# A minibinder for a Panacea domain-containing protein

A tyrosine on one of the target's strands marks the middle of this site, with more aromatic side chains to either side and charged residues along one edge. The target is a Panacea domain-containing protein from Bacillota, possibly just one domain of it, and the binder is a helical protein of 70 residues.

Target sequence: MESNIRSAIDVSRYIINECHKQNLSISNLKLQKLLYFAQGYSLALTDTPLFYNEIEAWDFGPVVPEVYREYKMFGANEIPIIDSYYDIDFDSENFLSEIKFDDNIFNDNQKLIMNAVVKQFGKFTANDLVNITHRQSPWKDSYKINKNISKDKIKTFFNQYRMRNS

Starting binder sequence: DDDDDDDDDLFSFFLSDEFKSFMSSKMLEAKASGNRDTLRRQINFFASLLSPFISPEAFLSYIRSISASL

Modelled complex:
Amino acid sequence: MESNIRSAIDVSRYIINECHKQNLSISNLKLQKLLYFAQGYSLALTDTPLFYNEIEAWDFGPVVPEVYREYKMFGANEIPIIDSYYDIDFDSENFLSEIKFDDNIFNDNQKLIMNAVVKQFGKFTANDLVNITHRQSPWKDSYKINKNISKDKIKTFFNQYRMRNS
Amino acid sequence: DDDDDDDDDLFSFFLSDEFKSFMSSKMLEAKASGNRDTLRRQINFFASLLSPFISPEAFLSYIRSISASL
Repeated sequence: MESNIRSAIDVSRYIINECHKQNLSISNLKLQKLLYFAQGYSLALTDTPLFYNEIEAWDFGPVVPEVYREYKMFGANEIPIIDSYYDIDFDSENFLSEIKFDDNIFNDNQKLIMNAVVKQFGKFTANDLVNITHRQSPWKDSYKINKNISKDKIKTFFNQYRMRNS
Repeated sequence: DDDDDDDDDLFSFFLSDEFKSFMSSKMLEAKASGNRDTLRRQINFFASLLSPFISPEAFLSYIRSISASL
């Protein structure tokens, strides 16, 4: 099976934009839960993580700290659609470059997983998703015990959990 | 109407000397430390706020003009 593990920040841009395509709101807290579900289904269905970043067990459920920091300035507000984003290269003559959002960095299986996660869970509020994840063993067995929610705990839980065909 | 007034206030802030000083300070801090992540996040946040009002090309040119004055 071909590996195509991405950064959680790349995945976050896809999920944000997919929520907008489906006319669903998206905030930093909700995004963290959708990332957790997307990683879980990727591990269960493909035996491969969707992203290489670790998921931590925080007070408000599973969090990818790098993505939390990326969108922290939005607070609880909606994150707008991301058509372009910017990178800094001090070694470049241009200092700052614009990068167009490009979903072709993901393969078809990754897109199917992310689209299905948004369709199934994107209708919930952030608070609903927090409550859901608080009841699941990966968070419960990690919170205040381990910094990270291990990929093994996540995979084991999601192997028992089936996404409805839609 | 009301949204237009709020948008004008937001836009005039990003053109203000206060914003330029803030960005200049963050650019110098990032260059001195070698840590680009905080600055990159801030630039992307401001780009997101301004995206309904200015093109990515105009935003890029504006931020580059601030960096060029350092």

The central tyrosine is the target's Tyr86. The binder's helix 3 runs past it, reaching from the target's Ile88 and Phe90 to its Met73 and Phe74, while helices 2 and 4 meet the loop carrying Phe95. Every effect described here comes from comparing computed complexes, so neither structures nor outcomes are measured. Each variant is built on the best design so far and judged against it.

## The charged edges of the site

In the R41E, Q42Y variant, the predicted interaction with the target is greatly weakened. The binder's Arg41 ordinarily forms a salt bridge with the target's Glu70, and its Gln42 rests on the target's Met73. The variant has no reliable modelled pose. An acid facing Glu70 could be repelled, but the two mutations cannot be separated.

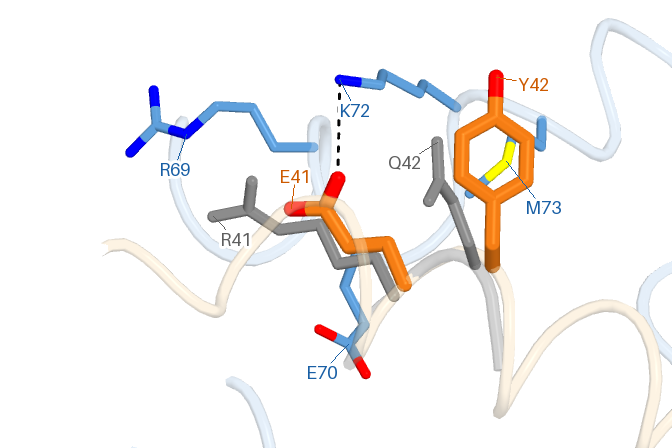
R41E and Q42Y near the target's Arg69, Glu70 and Met73, with old side chains in gray, new ones in orange and target residues in blue. Only one of the repeated predictions is pictured each time, with dashes for its possible hydrogen bonds; only those that persist from model to model count as bonds in the text.

The binder bearing R40Y is predicted to engage the target far less tightly than the best design so far. Its original Arg40 pairs with the target's Glu70 and lies against Asp87, despite the like charge of Arg13 nearby. With tyrosine, the binder cannot be placed with confidence. A rigid, bulky ring may fit poorly where a flexible chain does well.

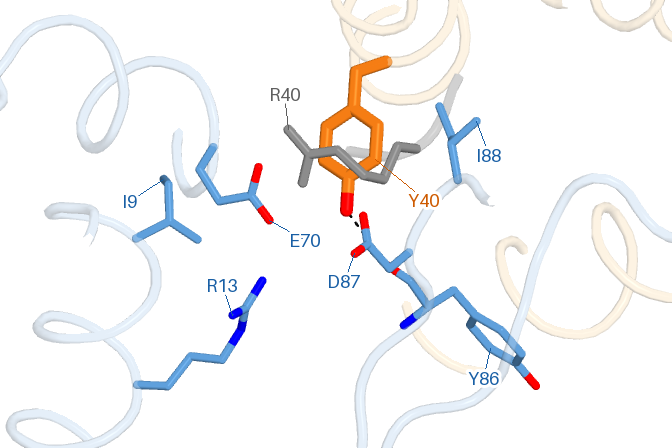
R40Y among the target's Arg13, Glu70, Asp87 and Ile88.

The R36A, P56E variant is expected to bind about as strongly as the best design so far. The binder's Ala36 still touches the target's Ile88 and Phe90. Glu56, replacing a proline that only grazes the target, gains a hydrogen bond to Ser84 and a salt bridge with Lys100, but sits close to the acidic Glu98. These effects may cancel, and neither mutation is kept.

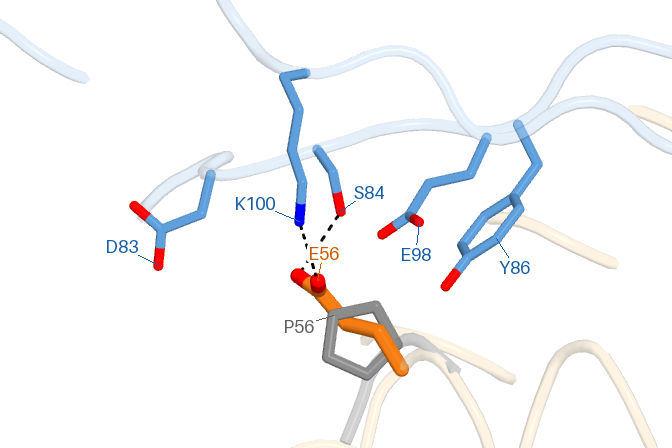
P56E beside the target's Ser84, Glu98 and Lys100.

## Helix 3 against the central strand

The expectation is that N44S weakens binding sharply. The binder's Asn44 lies on the target's Tyr86 and hydrogen-bonds to its backbone. Serine loses that bond and hardly reaches the residue, while the binder's Ile43 slips off the target's Ile88. A polar group alone seems insufficient, and the amide's reach likely matters.

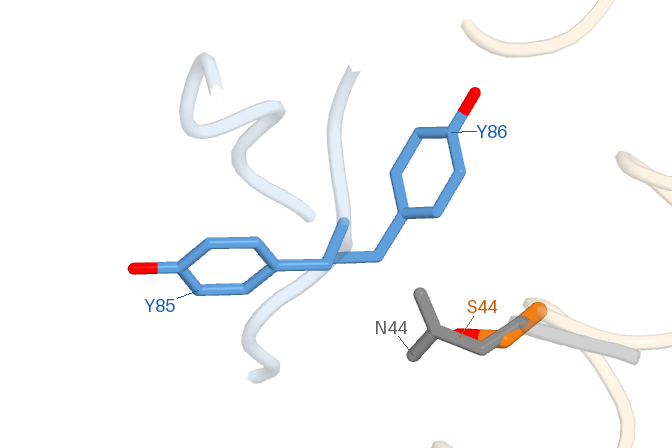
N44S next to the target's Tyr85 and Tyr86.

Together, N44M, F45L and A47L are predicted to reduce affinity severely. They remove the binder's amide at the strand, take away a ring that contacts the target's Met73 and Phe74, and enlarge a small residue facing Tyr86. No dependable pose remains. Losing Asn44 could be enough, judging by N44S, although the other mutations may contribute.

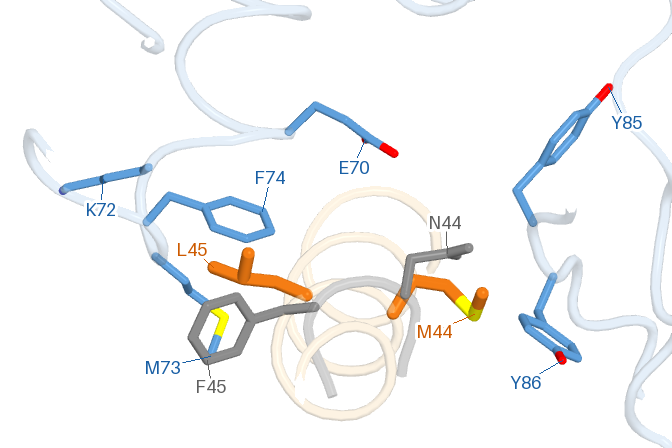
N44M and F45L, laid onto the earlier design's pose, with the target's Met73, Phe74 and Tyr86.

In the R40Y, N44H, P56Y variant, the computed interaction is much weaker. Rings replace the binder's arginine near the target's Glu70, its asparagine at Tyr86 and its peripheral proline, and the placement becomes uncertain. R40Y does comparable harm alone, so this says little about the other two.

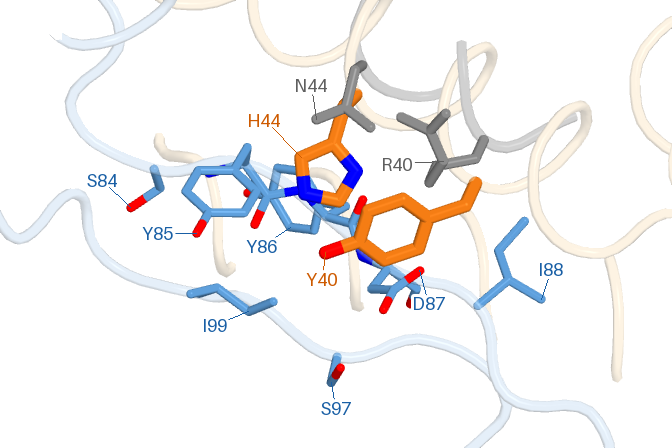
R40Y and N44H, laid onto the earlier design's pose, along the target's Tyr85, Tyr86, Asp87 and Ile88.

The binder bearing N44W is modelled as holding the target far less tightly. Tryptophan hydrogen-bonds to the target's Glu70 and touches Met73 and Tyr86, but the bond to the strand backbone disappears. The binder's Arg40, Ile43 and Ser48 also lose their respective contacts with the target's Asp87, Ile88 and Phe74. The large ring appears to unseat helix 3, and Asn44 stays.

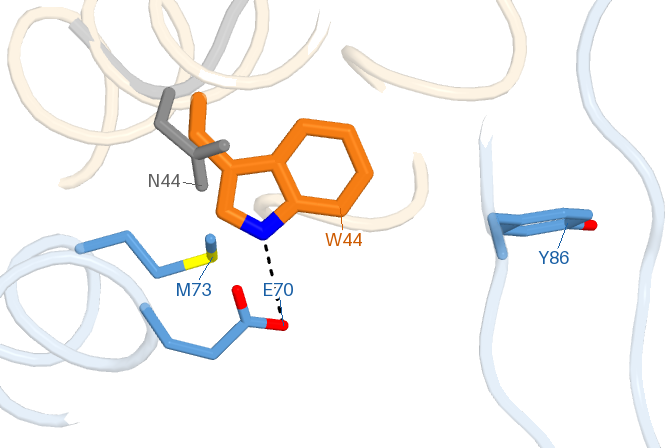
N44W with the target's Glu70, Met73 and Tyr86, the old binder laid onto the new pose.

## Helix 4 along the loop and strands

The S67Y variant is predicted to bind more strongly. The binder's Ser67 touches only the target's Phe95, whereas tyrosine spans Phe90 and Phe95. The binder's Leu39 also reaches Phe95, although its Arg36 leaves Phe90. An aromatic ring plausibly covers this greasy loop better than a small hydroxyl group can. S67Y is carried forward.

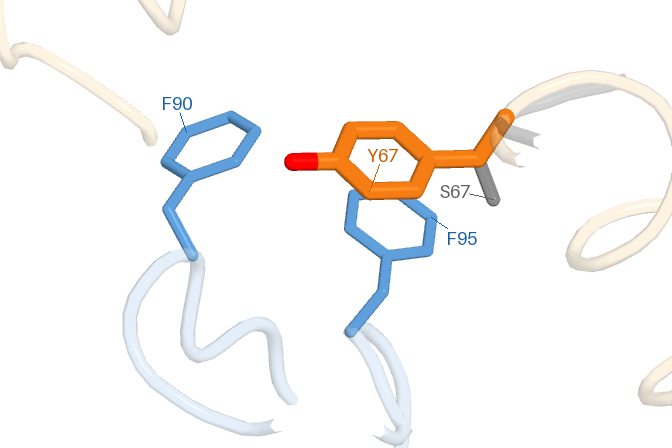
S67Y beside the target's Phe90 and Phe95.

Combining R40M, A47K and R64F is expected to weaken binding greatly. The binder gives up Arg40's salt bridge with the target's Glu70, puts a long charged chain against Tyr86, and loses the Arg64 side chain that hydrogen-bonds to the backbone of Asn94 and Leu96. Without a trustworthy pose, the damage cannot be traced to any one mutation.

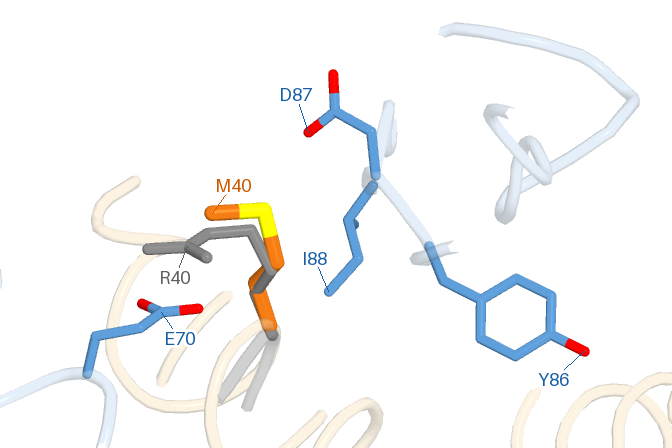
R40M near the target's Glu70, Tyr86, Asp87 and Ile88.

The F45Y, L60Q pair is an affinity-enhancing change in the predictions. The binder's Tyr45 keeps the old ring's contacts with the target's Met73 and Phe74. Gln60 still lies against the target's Tyr86 and Leu96, as leucine does, and adds hydrogen bonds to Tyr86 and Glu98. An amide seems suited to this partly polar spot, though neither mutation is tested alone. Both are kept.

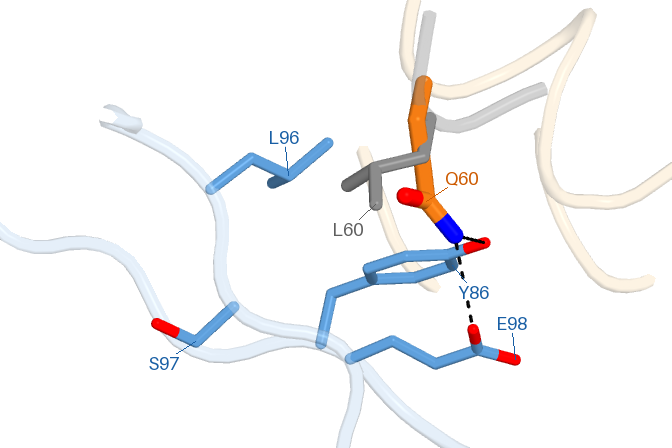
L60Q among the target's Tyr86, Leu96 and Glu98.

## The two ends of helix 3

In the D6E, R36K variant, the predicted interaction is essentially preserved. The binder's position 6 makes no lasting contact with the target, whichever acid it holds. By now its Arg36 touches the target's Ile88 and hydrogen-bonds to that residue's backbone. Lysine does both and adds a salt bridge with Asp87, to no evident benefit. The variant is set aside.

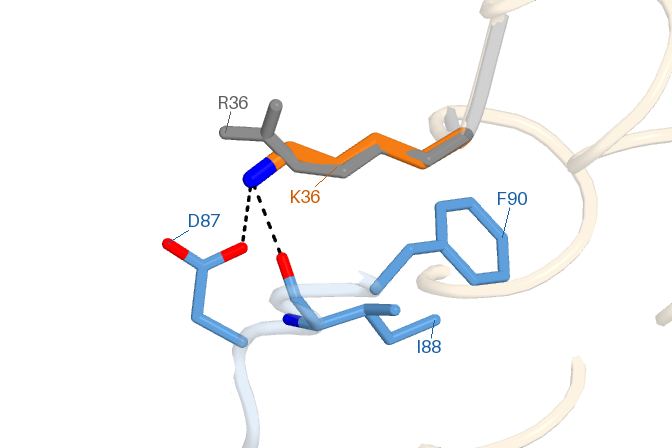
R36K near the target's Asp87, Ile88 and Phe90.

The binder bearing S48L, L49R and Y62R is predicted to engage the target more tightly. Its Leu48 keeps serine's contact with the target's Phe74 and extends to Ile82. Arg49 reaches Phe74, which the leucine it replaces does not steadily touch, while position 62 stays clear of the target. Fuller coverage of this hydrophobic patch is a plausible cause, but the credit belongs to the set. All three are carried forward.

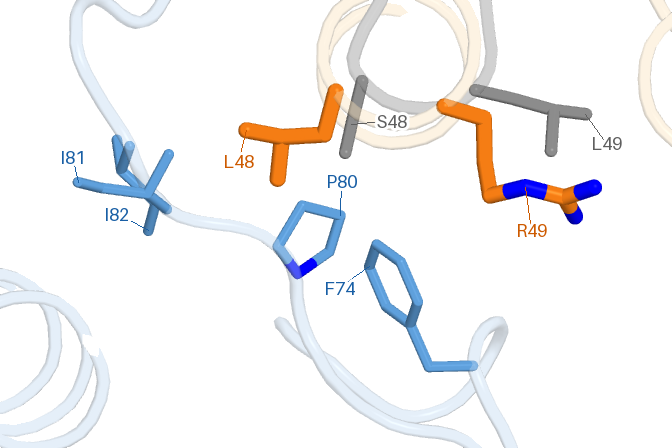
S48L and L49R by the target's Phe74, Pro80 and Ile82.

The variant with R36K alone is computed to bind about as strongly as the best design so far. The binder's lysine again retains the contacts with the target's Ile88 and pairs with Asp87. A salt bridge at the rim may be worth little when water competes for both charges. Arg36 remains.

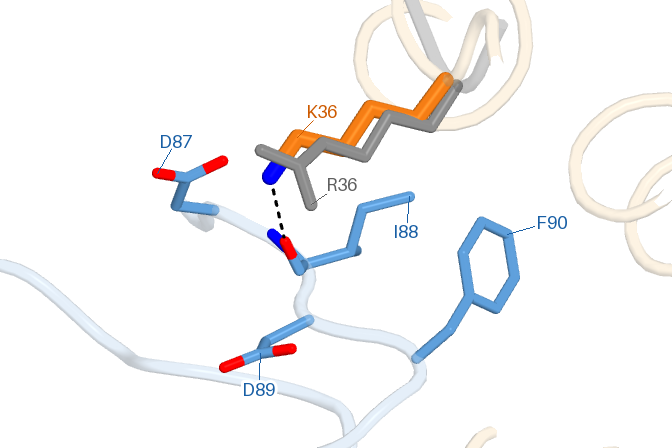
R36K alongside the target's Asp87, Ile88 and Phe90.

## The aromatic patches and their borders

The expectation is that R49W, R64L and Y67T together weaken binding. The binder's Trp49 still meets the target's Phe74. Leu64 touches the target's Asn94 and Phe95 but cannot make arginine's backbone hydrogen bonds. Thr67 keeps only Phe95, giving up both the packing on Phe90 and the backbone hydrogen bond that Tyr67 has by now formed there. The looser hold on the loop likely matters, consistent with S67Y, and the set is dropped.

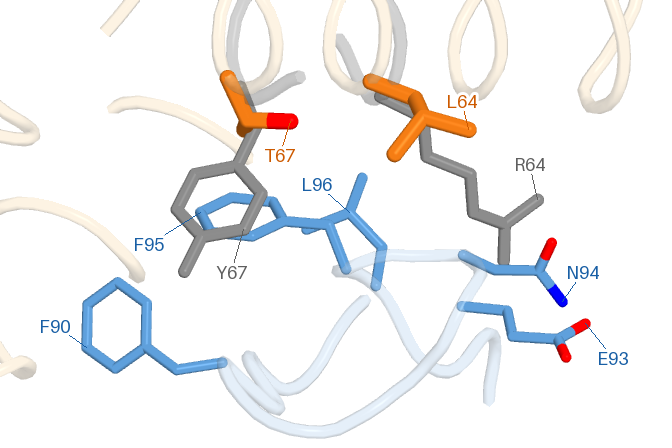
R64L and Y67T against the target's Phe90, Asn94, Phe95 and Leu96.

The M27Y, L39N, L48F combination is computed to reduce affinity. The binder's Phe48 adds the target's Pro80 and Tyr85 to leucine's contacts. However, Tyr27 trades Phe95 for Phe90, Asn39 loses Phe90, and the unchanged Tyr67 loses Phe90 as well. Disruption around the target's loop may outweigh the wider contact at position 48, whose own effect is unknown.

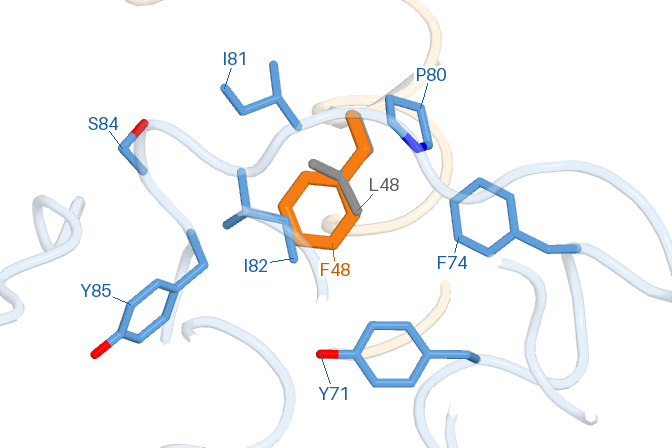
L48F among the target's Phe74, Pro80, Ile82 and Tyr85.

In the K20A, R36K, R40V variant, the modelled interaction is roughly unchanged. The binder's position 20 is off the interface, and Lys36 behaves as before. Val40 gives up the salt bridge with the target's Glu70, escapes the like charge of Arg13 and settles against Ile88. That bridge therefore looks dispensable here, which suggests that R40Y suffers from its bulk or shape. These mutations are not adopted.

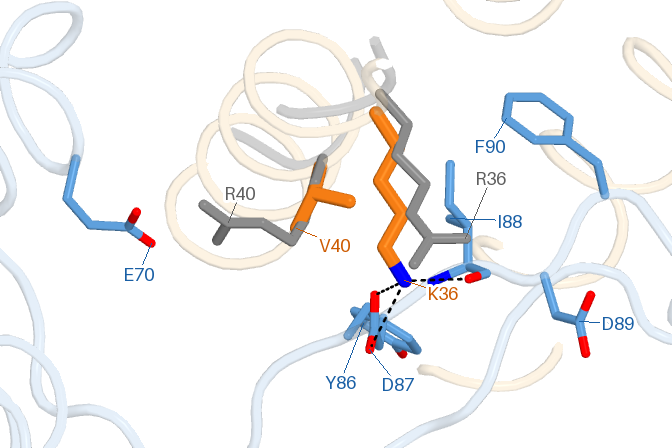
R40V and R36K near the target's Glu70, Asp87 and Ile88.

The binder bearing K31F, L39Y and N44L is predicted to grip the target far less tightly. Its Phe31 touches the target's Phe90 as lysine does, but Tyr39 loses that contact, and its Met27 and Ile43 come away from Phe95. Leu44 lies against the target's Glu70 and Tyr85 and leaves Tyr86. Leucine is close to asparagine in size but cannot bond to the strand, a likely contributor given the single mutations at this position.

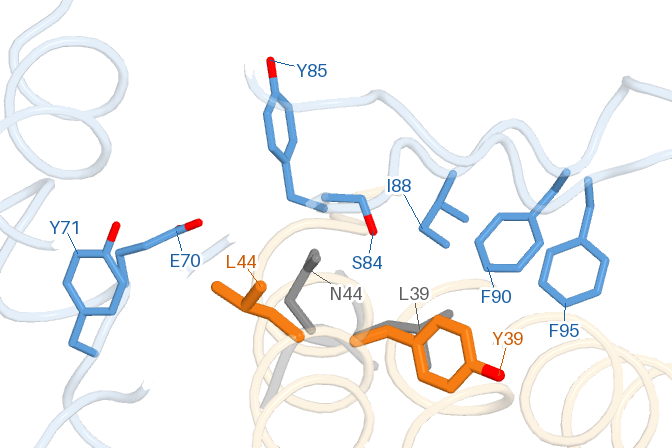
N44L and L39Y with the target's Glu70, Tyr85, Ile88 and Phe90.

The P56S variant is expected to bind about as strongly as the best design so far. Like proline, the binder's serine only brushes the target's Tyr86 and Glu98, so there seems little to gain or lose. Pro56 is retained.

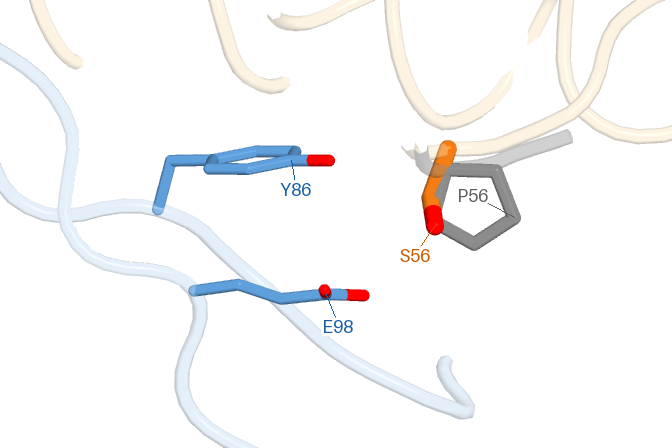
P56S near the target's Tyr86 and Glu98.

## The whole interface

The best design overall carries F45Y, S48L, L49R, L60Q, Y62R and S67Y. Its interface is modelled with confidence, and its predicted binding is far stronger than that of the starting binder.

Final binder sequence: DDDDDDDDDLFSFFLSDEFKSFMSSKMLEAKASGNRDTLRRQINYFALRLSPFISPEAFQSRIRSIYASL

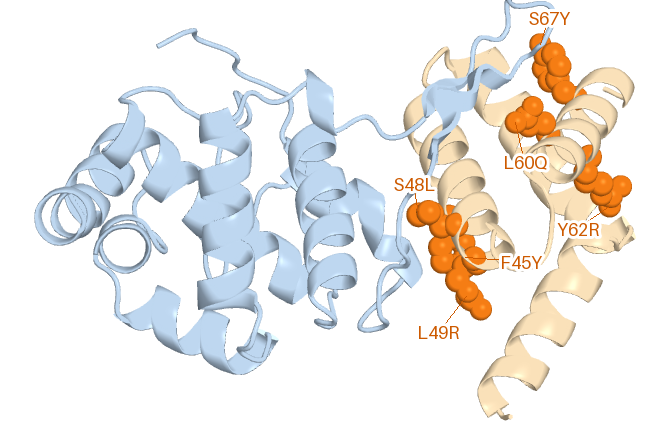
The final complex, with the target in pale blue, the binder in pale orange and the side chains that differ from the start as orange spheres.

At the centre, the predictions favor asparagine at binder position 44, hydrogen-bonded to the backbone of the target's Tyr86, with the binder's Ile43, Ala47 and Phe59 packed around that tyrosine. On the target's Phe90 and Phe95 loop, they favor tyrosine at binder position 67. The preferred design supports it with hydrophobic Met27 and Leu39, and with Arg64 bonded to the target's backbone.

Other preferences rest on combined mutations. The target's Phe74 patch appears to suit a ring at binder position 45, leucine at 48 and the long chain of arginine at 49. Glutamine at 60 offers both packing and hydrogen bonds between the target's Tyr86 and Glu98. Binder positions 36 and 56 tolerate the substitutions tried, and their added salt bridges bring no clear predicted gain.

The predictions argue against replacing the binder's Asn44 or putting tyrosine at position 40, although valine is tolerated there. More tentatively, they discourage an acid at position 41, facing the target's Glu70, and any set of mutations that gives up contact with the target's Phe90 loop in exchange for bulk elsewhere.